Researcher: The target is an Immunity protein 30 domain-containing protein from Pseudomonadota, possibly a single domain of it, and the binder is a nanobody.

Target: MNNALIMKEINKIISFCMVKGVQPSELAASIFESEYHHIESYKEGDKVVFVLSFIDRSEDDVSNIKMKYVYNESQQLISVNQKVNSGPYKIQWDRNQKLTDMLKSLAQMVPGDTALIDKLKDAIPNEFKDILYPHLKLVS

Starting design: EVQLVESGGGLVQAGGSLRLSCAASGSISNFLRIGWYRQAPGKQRVVVASIRSDGSTRYSNSVKGRFTISRDNAKNTVYLQMNSLKPEDTAVYYCWLLNLFMVRYWGQGTQVTVSS

With each chain numbered sequentially, how does the binder sit?

Modeller: Every structure and binding outcome here is a computed prediction, not a measurement. In CDR3, F101 rests against target V22 and L77, and M102 against target L27 and Y36. L100 lies against target Q92 and W93, its backbone hydrogen-bonded to target Y69, while R104 pairs with target E33.

In CDR1, L32 contacts target M67. Nearby R33 and CDR2's R52 form salt bridges with target D56, and R52 also hydrogen-bonds to target S63.

Researcher: Does L100->Y make a better or a worse binder?

Modeller: A worse one, by prediction. The mutant has no reliable placement, so tyrosine's contacts are unknown. Its rigid ring may not fit where leucine meets target Q92 and W93. The starting design remains the incumbent, our best so far.

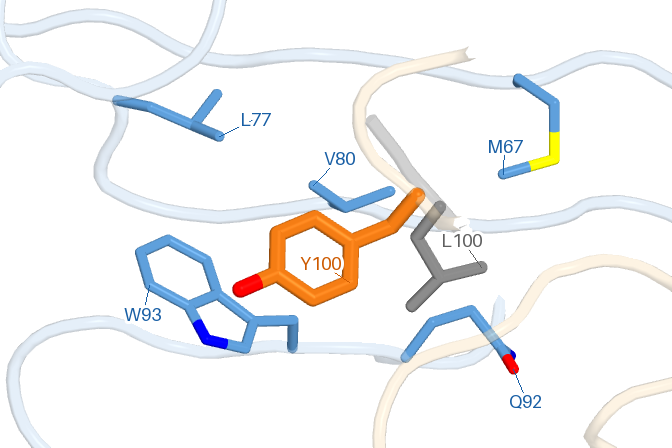
L100->Y near target M67, L77, V80, Q92 and W93, with the old side chain gray, the new one orange and target residues blue. In every panel, a dashed line is a polar contact in that particular model; only those that persist from model to model count as bonds in the text.

Researcher: Do L32->N, R33->Y, S53->A and Y59->L together weaken or strengthen binding?

Modeller: They weaken predicted binding, and the pose becomes uncertain. CDR1 gives up the leucine against target M67 and an arginine paired with target D56. Those look costlier than changing CDR2's S53 and Y59, which contribute little contact, but no substitution is isolated.

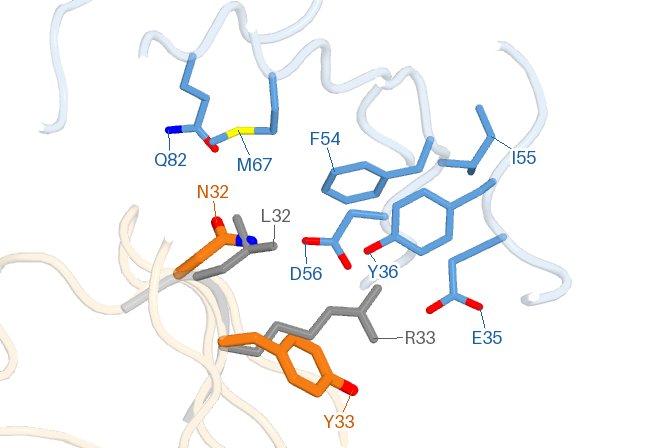
R33->Y and L32->N, laid onto the earlier pose, near target F54, D56 and M67.

Researcher: What happens to binding with S53->N?

Modeller: Predicted binding increases greatly. This CDR2 serine only grazes target Q82 and Q92, whereas asparagine hydrogen-bonds to both. Its longer side chain ends in an amide that can donate and accept, which suits glutamines. That apparently outweighs losing the bond between binder R52 and target S63. This mutant becomes the incumbent.

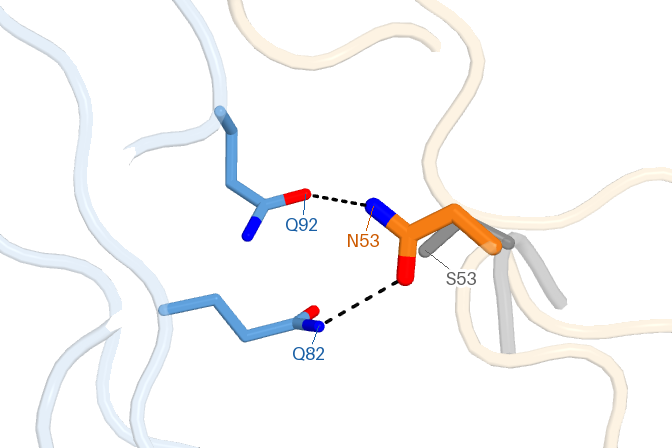
S53->N beside target Q82 and Q92.

Researcher: Is the binder better or worse with R58->I?

Modeller: Worse, in the prediction. This CDR2 arginine forms salt bridges with target D56 and D61, hydrogen-bonds to target S63 and lies along target S58. Isoleucine only leans on D61. New packing by binder L32, R33 and V47 seems not to compensate for removing a positive charge from an acidic patch.

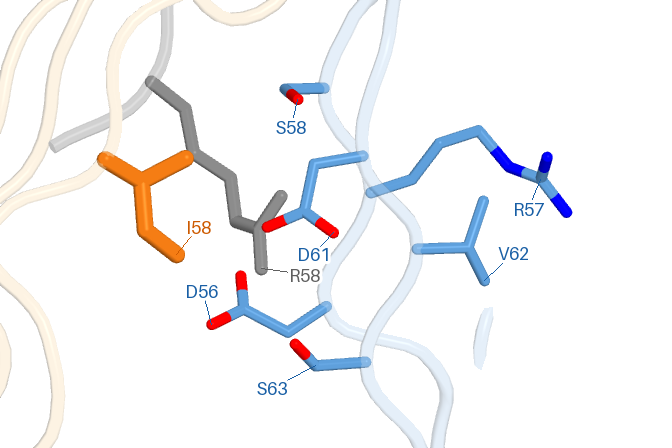
R58->I near target D56, S58, D61 and S63.

Researcher: Does F101->Y weaken or strengthen binding?

Modeller: It sharply weakens modelled binding, leaving no dependable pose. The incumbent's phenylalanine sits among target V22, L77, V80 and W93. Tyrosine adds just a hydroxyl, but that nonpolar pocket may offer it neither room nor a partner.

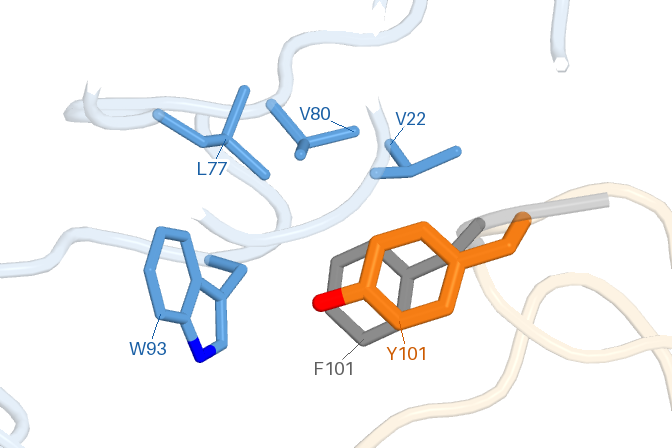
F101->Y among target V22, L77, V80 and W93.

Researcher: What does D54->S do to binding?

Modeller: Predicted binding decreases steeply, and the mutant cannot be placed with confidence. This CDR2 aspartate only brushes target V84, so its contacts don't explain the loss. It might support the shape of the loop carrying N53.

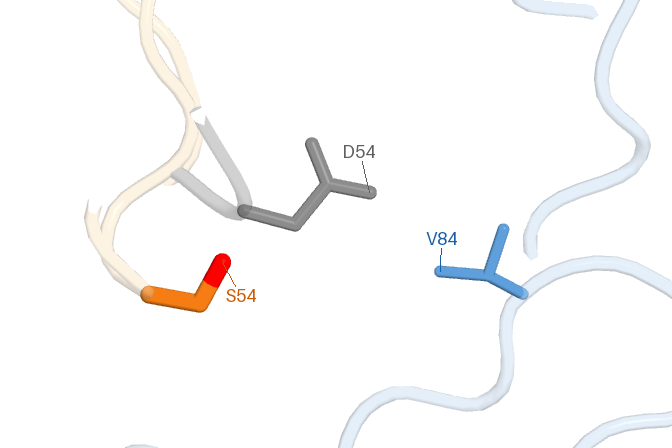
D54->S near target V84.

Researcher: Does F101->P give a better or a worse binder?

Modeller: A much worse predicted binder, with no trustworthy pose. Proline probably cannot fill the space phenylalanine occupies between target V22, L77, V80 and W93, and it constrains the backbone beside L100's hydrogen bond to target Y69.

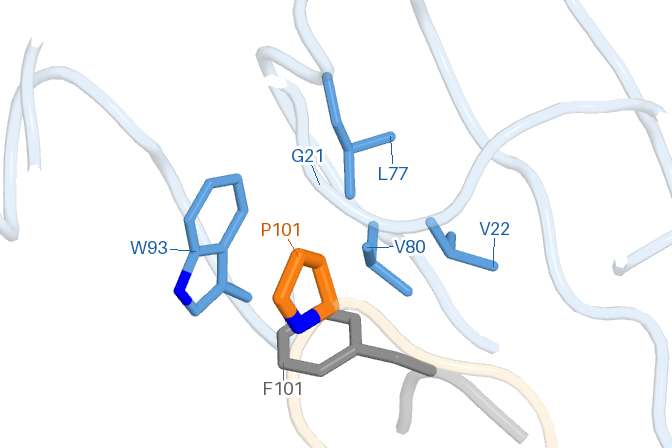
F101->P near target G21, V22, L77, V80 and W93.

Researcher: Do N30->K, R52->L, D54->K and F101->W weaken or strengthen binding as a set?

Modeller: They greatly weaken computed binding, and the placement is unresolved. N30 in CDR1 and D54 have only marginal contacts to lose. However, R52 contacts target I65 and pairs with target D56, a pairing leucine cannot make, and tryptophan may overfill F101's pocket. The blame cannot be divided.

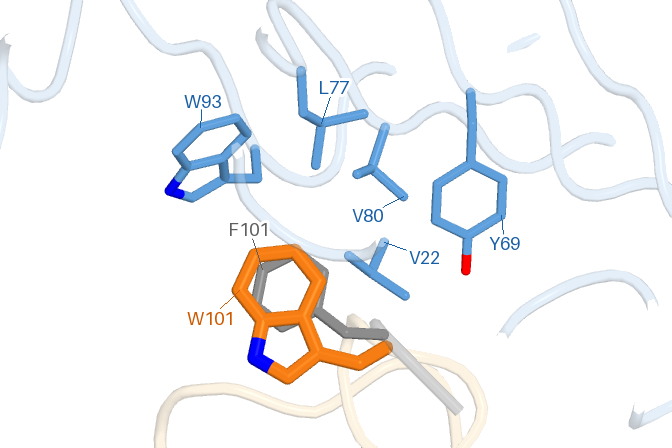
F101->W near target V22, Y69, L77, V80 and W93.

Researcher: What happens with R58->K, Y59->F, L98->M and R104->H?

Modeller: Predicted binding stays about level. Lysine keeps the salt bridge to target D61 and the hydrogen bond to target S63, and bonds to D61's backbone, but loses the salt bridge to target D56. Histidine gives up R104's pairing with target E33. Binder positions 59 and 98 still only skim target S58 and Y36, respectively.

Elsewhere, binder N61 gains a backbone hydrogen bond to target E59, and M102 reaches target M67. Gains and losses may cancel, and the incumbent stays.

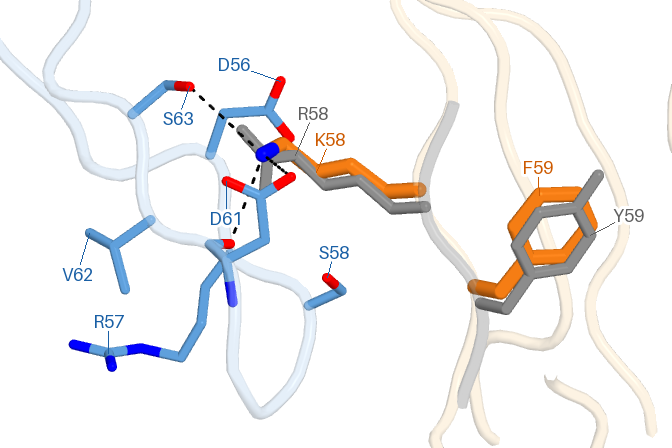
R58->K and Y59->F near target D56, S58, D61 and S63.

Researcher: Is D54->L better or worse?

Modeller: It is predicted to be worse, although leucine gains contact with target Q82 where aspartate hardly reaches target V84. Since serine also loses ground, aspartate's charge or its effect on the loop may matter more than added contact.

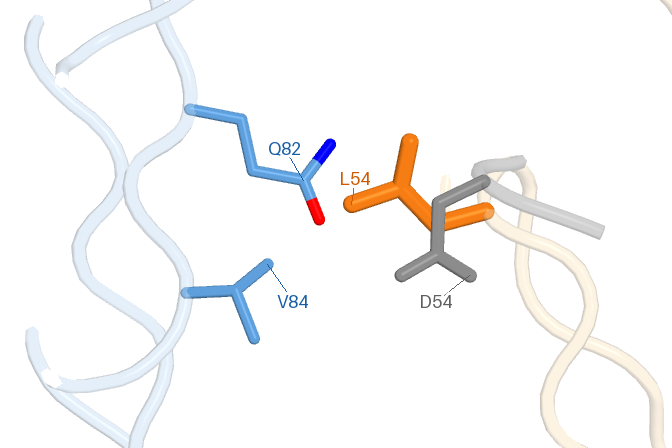
D54->L near target Q82 and V84.

Researcher: Does F101->L weaken or strengthen binding?

Modeller: It severely weakens predicted binding, and no convincing pose emerges. Leucine is hydrophobic but smaller and branched. Taken with tyrosine and proline, this suggests that target V22, L77, V80 and W93 select for phenylalanine's flat, nonpolar shape.

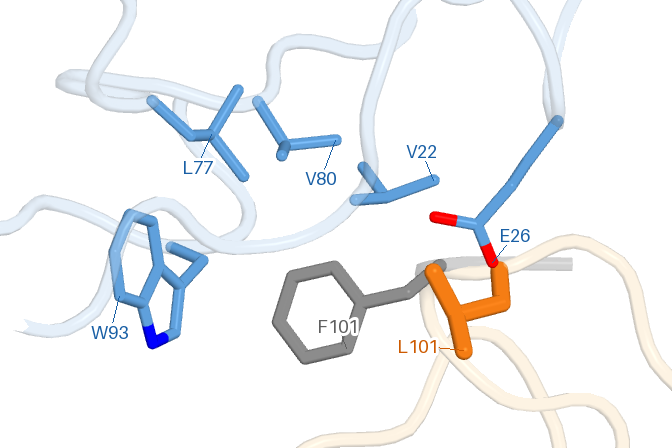
F101->L near target V22, E26, L77, V80 and W93.

Researcher: What happens to binding with L98->F?

Modeller: Modelled binding decreases. At this CDR3 position, both leucine and phenylalanine make only glancing contact with target Y36, and binder N61 gains a backbone hydrogen bond to target E59. These contacts don't account for the decline.

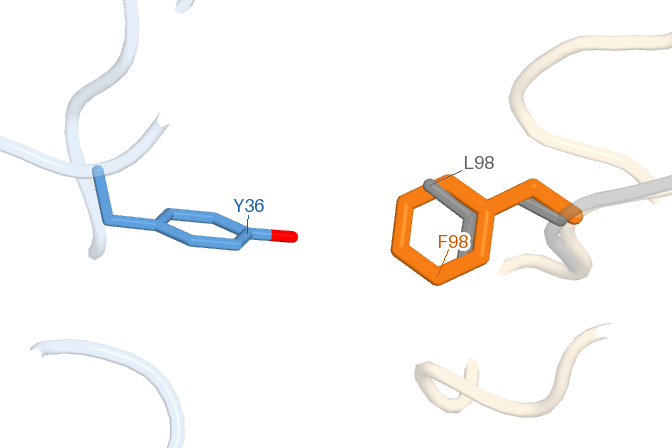
L98->F near target Y36.

Researcher: Do R52->T, L98->T, L100->R and F101->L make a better or a worse binder?

Modeller: A far worse one in the model, without a reliable pose. F101->L does comparable damage alone, so the others are hard to judge. Threonine cannot reproduce R52's salt bridge to target D56, and arginine puts a charge where L100 meets target Q92. L98 has little contact to lose.

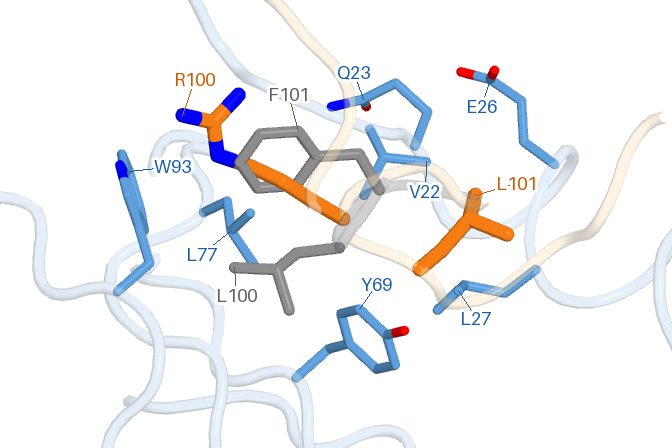
F101->L and L100->R near target V22, L27, Y69, L77 and W93.

Researcher: Does S56->V weaken or strengthen binding?

Modeller: It strengthens predicted binding. Neither serine nor valine at this CDR2 position keeps a lasting contact with the target, but binder R52 regains its hydrogen bond to target S63. The branched valine may steady the loop, an indirect effect. This mutant is the new incumbent.

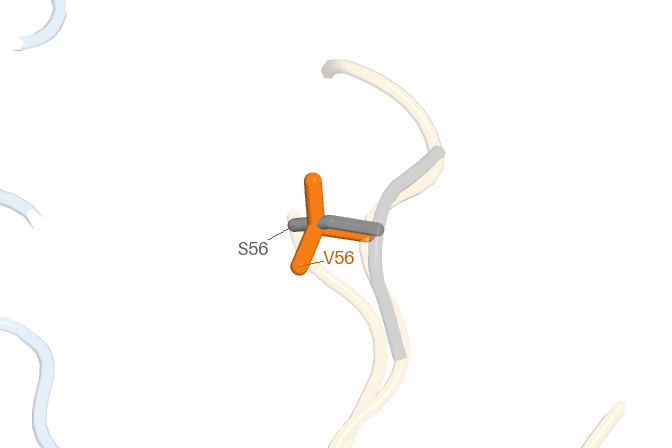
S56->V, with no target residue close enough to be drawn.

Researcher: What happens with N30->D, R33->K, L98->R and M102->L?

Modeller: Predicted binding increases. Binder D30 forms a salt bridge with target K98, where asparagine only grazed target W93. Binder R98 pairs with target E33, where leucine skimmed target Y36. K33 preserves the salt bridge to target D56.

L102 keeps methionine's contact with target L27 but not with target Y36 or L52, and binder R104 loses a salt bridge to target E35. The new charge pairs plausibly drive the gain, though none is isolated. All four substitutions carry forward.

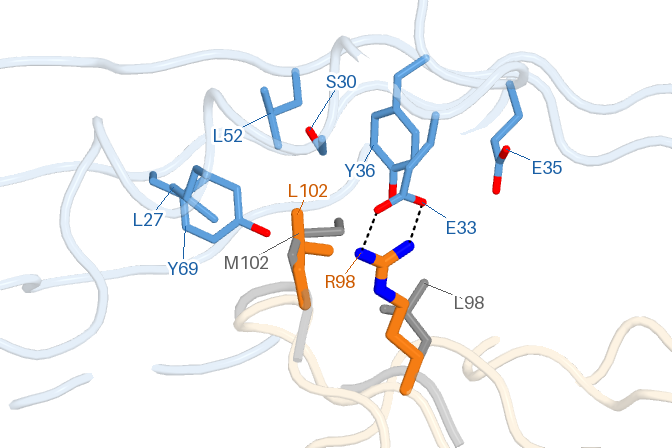
M102->L and L98->R near target L27, E33, E35, Y36 and L52.

Researcher: Does T57->I make the binder better or worse?

Modeller: Neither; its predicted binding stays comparable. Threonine and isoleucine both lack persistent target contact at this CDR2 position, so the incumbent keeps T57.

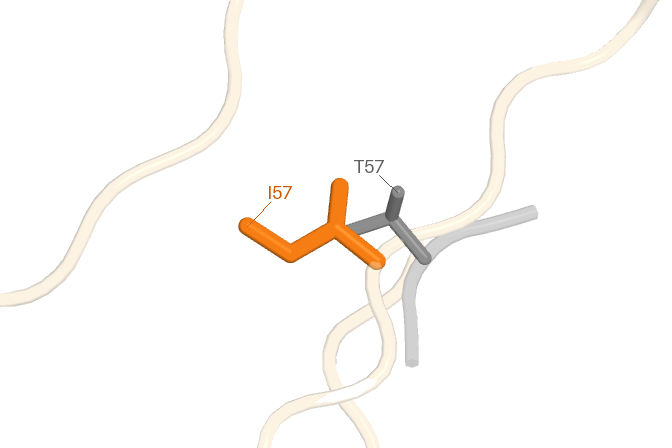
T57->I, with no target residue near enough to be shown.

Researcher: Which design is best overall?

Modeller: The one carrying N30->D, R33->K, S53->N, S56->V, L98->R and M102->L. It is predicted to bind far better than the start, with a confidently modelled interface.

Final design: EVQLVESGGGLVQAGGSLRLSCAASGSISDFLKIGWYRQAPGKQRVVVASIRNDGVTRYSNSVKGRFTISRDNAKNTVYLQMNSLKPEDTAVYYCWLRNLFLVRYWGQGTQVTVSS

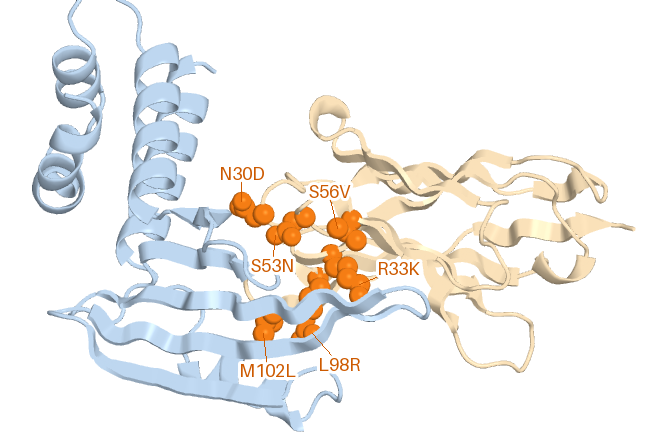
The final complex, with the target pale blue, the binder pale orange and side chains that differ from the start as orange spheres.

Researcher: What does this target want from a binder?

Modeller: The predictions favor phenylalanine at binder position 101, in the pocket of target V22, L77, V80 and W93. Around it, they retain leucines at 100 against target Q92, at 102 against target L27, and at 32 against target F54 and M67. The clearest single gain is asparagine at 53, bonding to target Q82 and Q92.

They also favor complementary charges. Positive side chains at binder 33, 52 and 58 face target D56, with 58 also reaching target D61, and arginines at 98 and 104 face target E33. Binder D30 meets target K98, while framework K64 and N61 engage target D60 and E59, respectively. Most of these pairings are not tested individually.

The predictions argue against replacing F101, putting aromatic rings at 98 or 100, or trading the charge at 58 for a hydrophobic side chain. They favor keeping binder D54 and choosing V56, even though neither makes much contact with the target.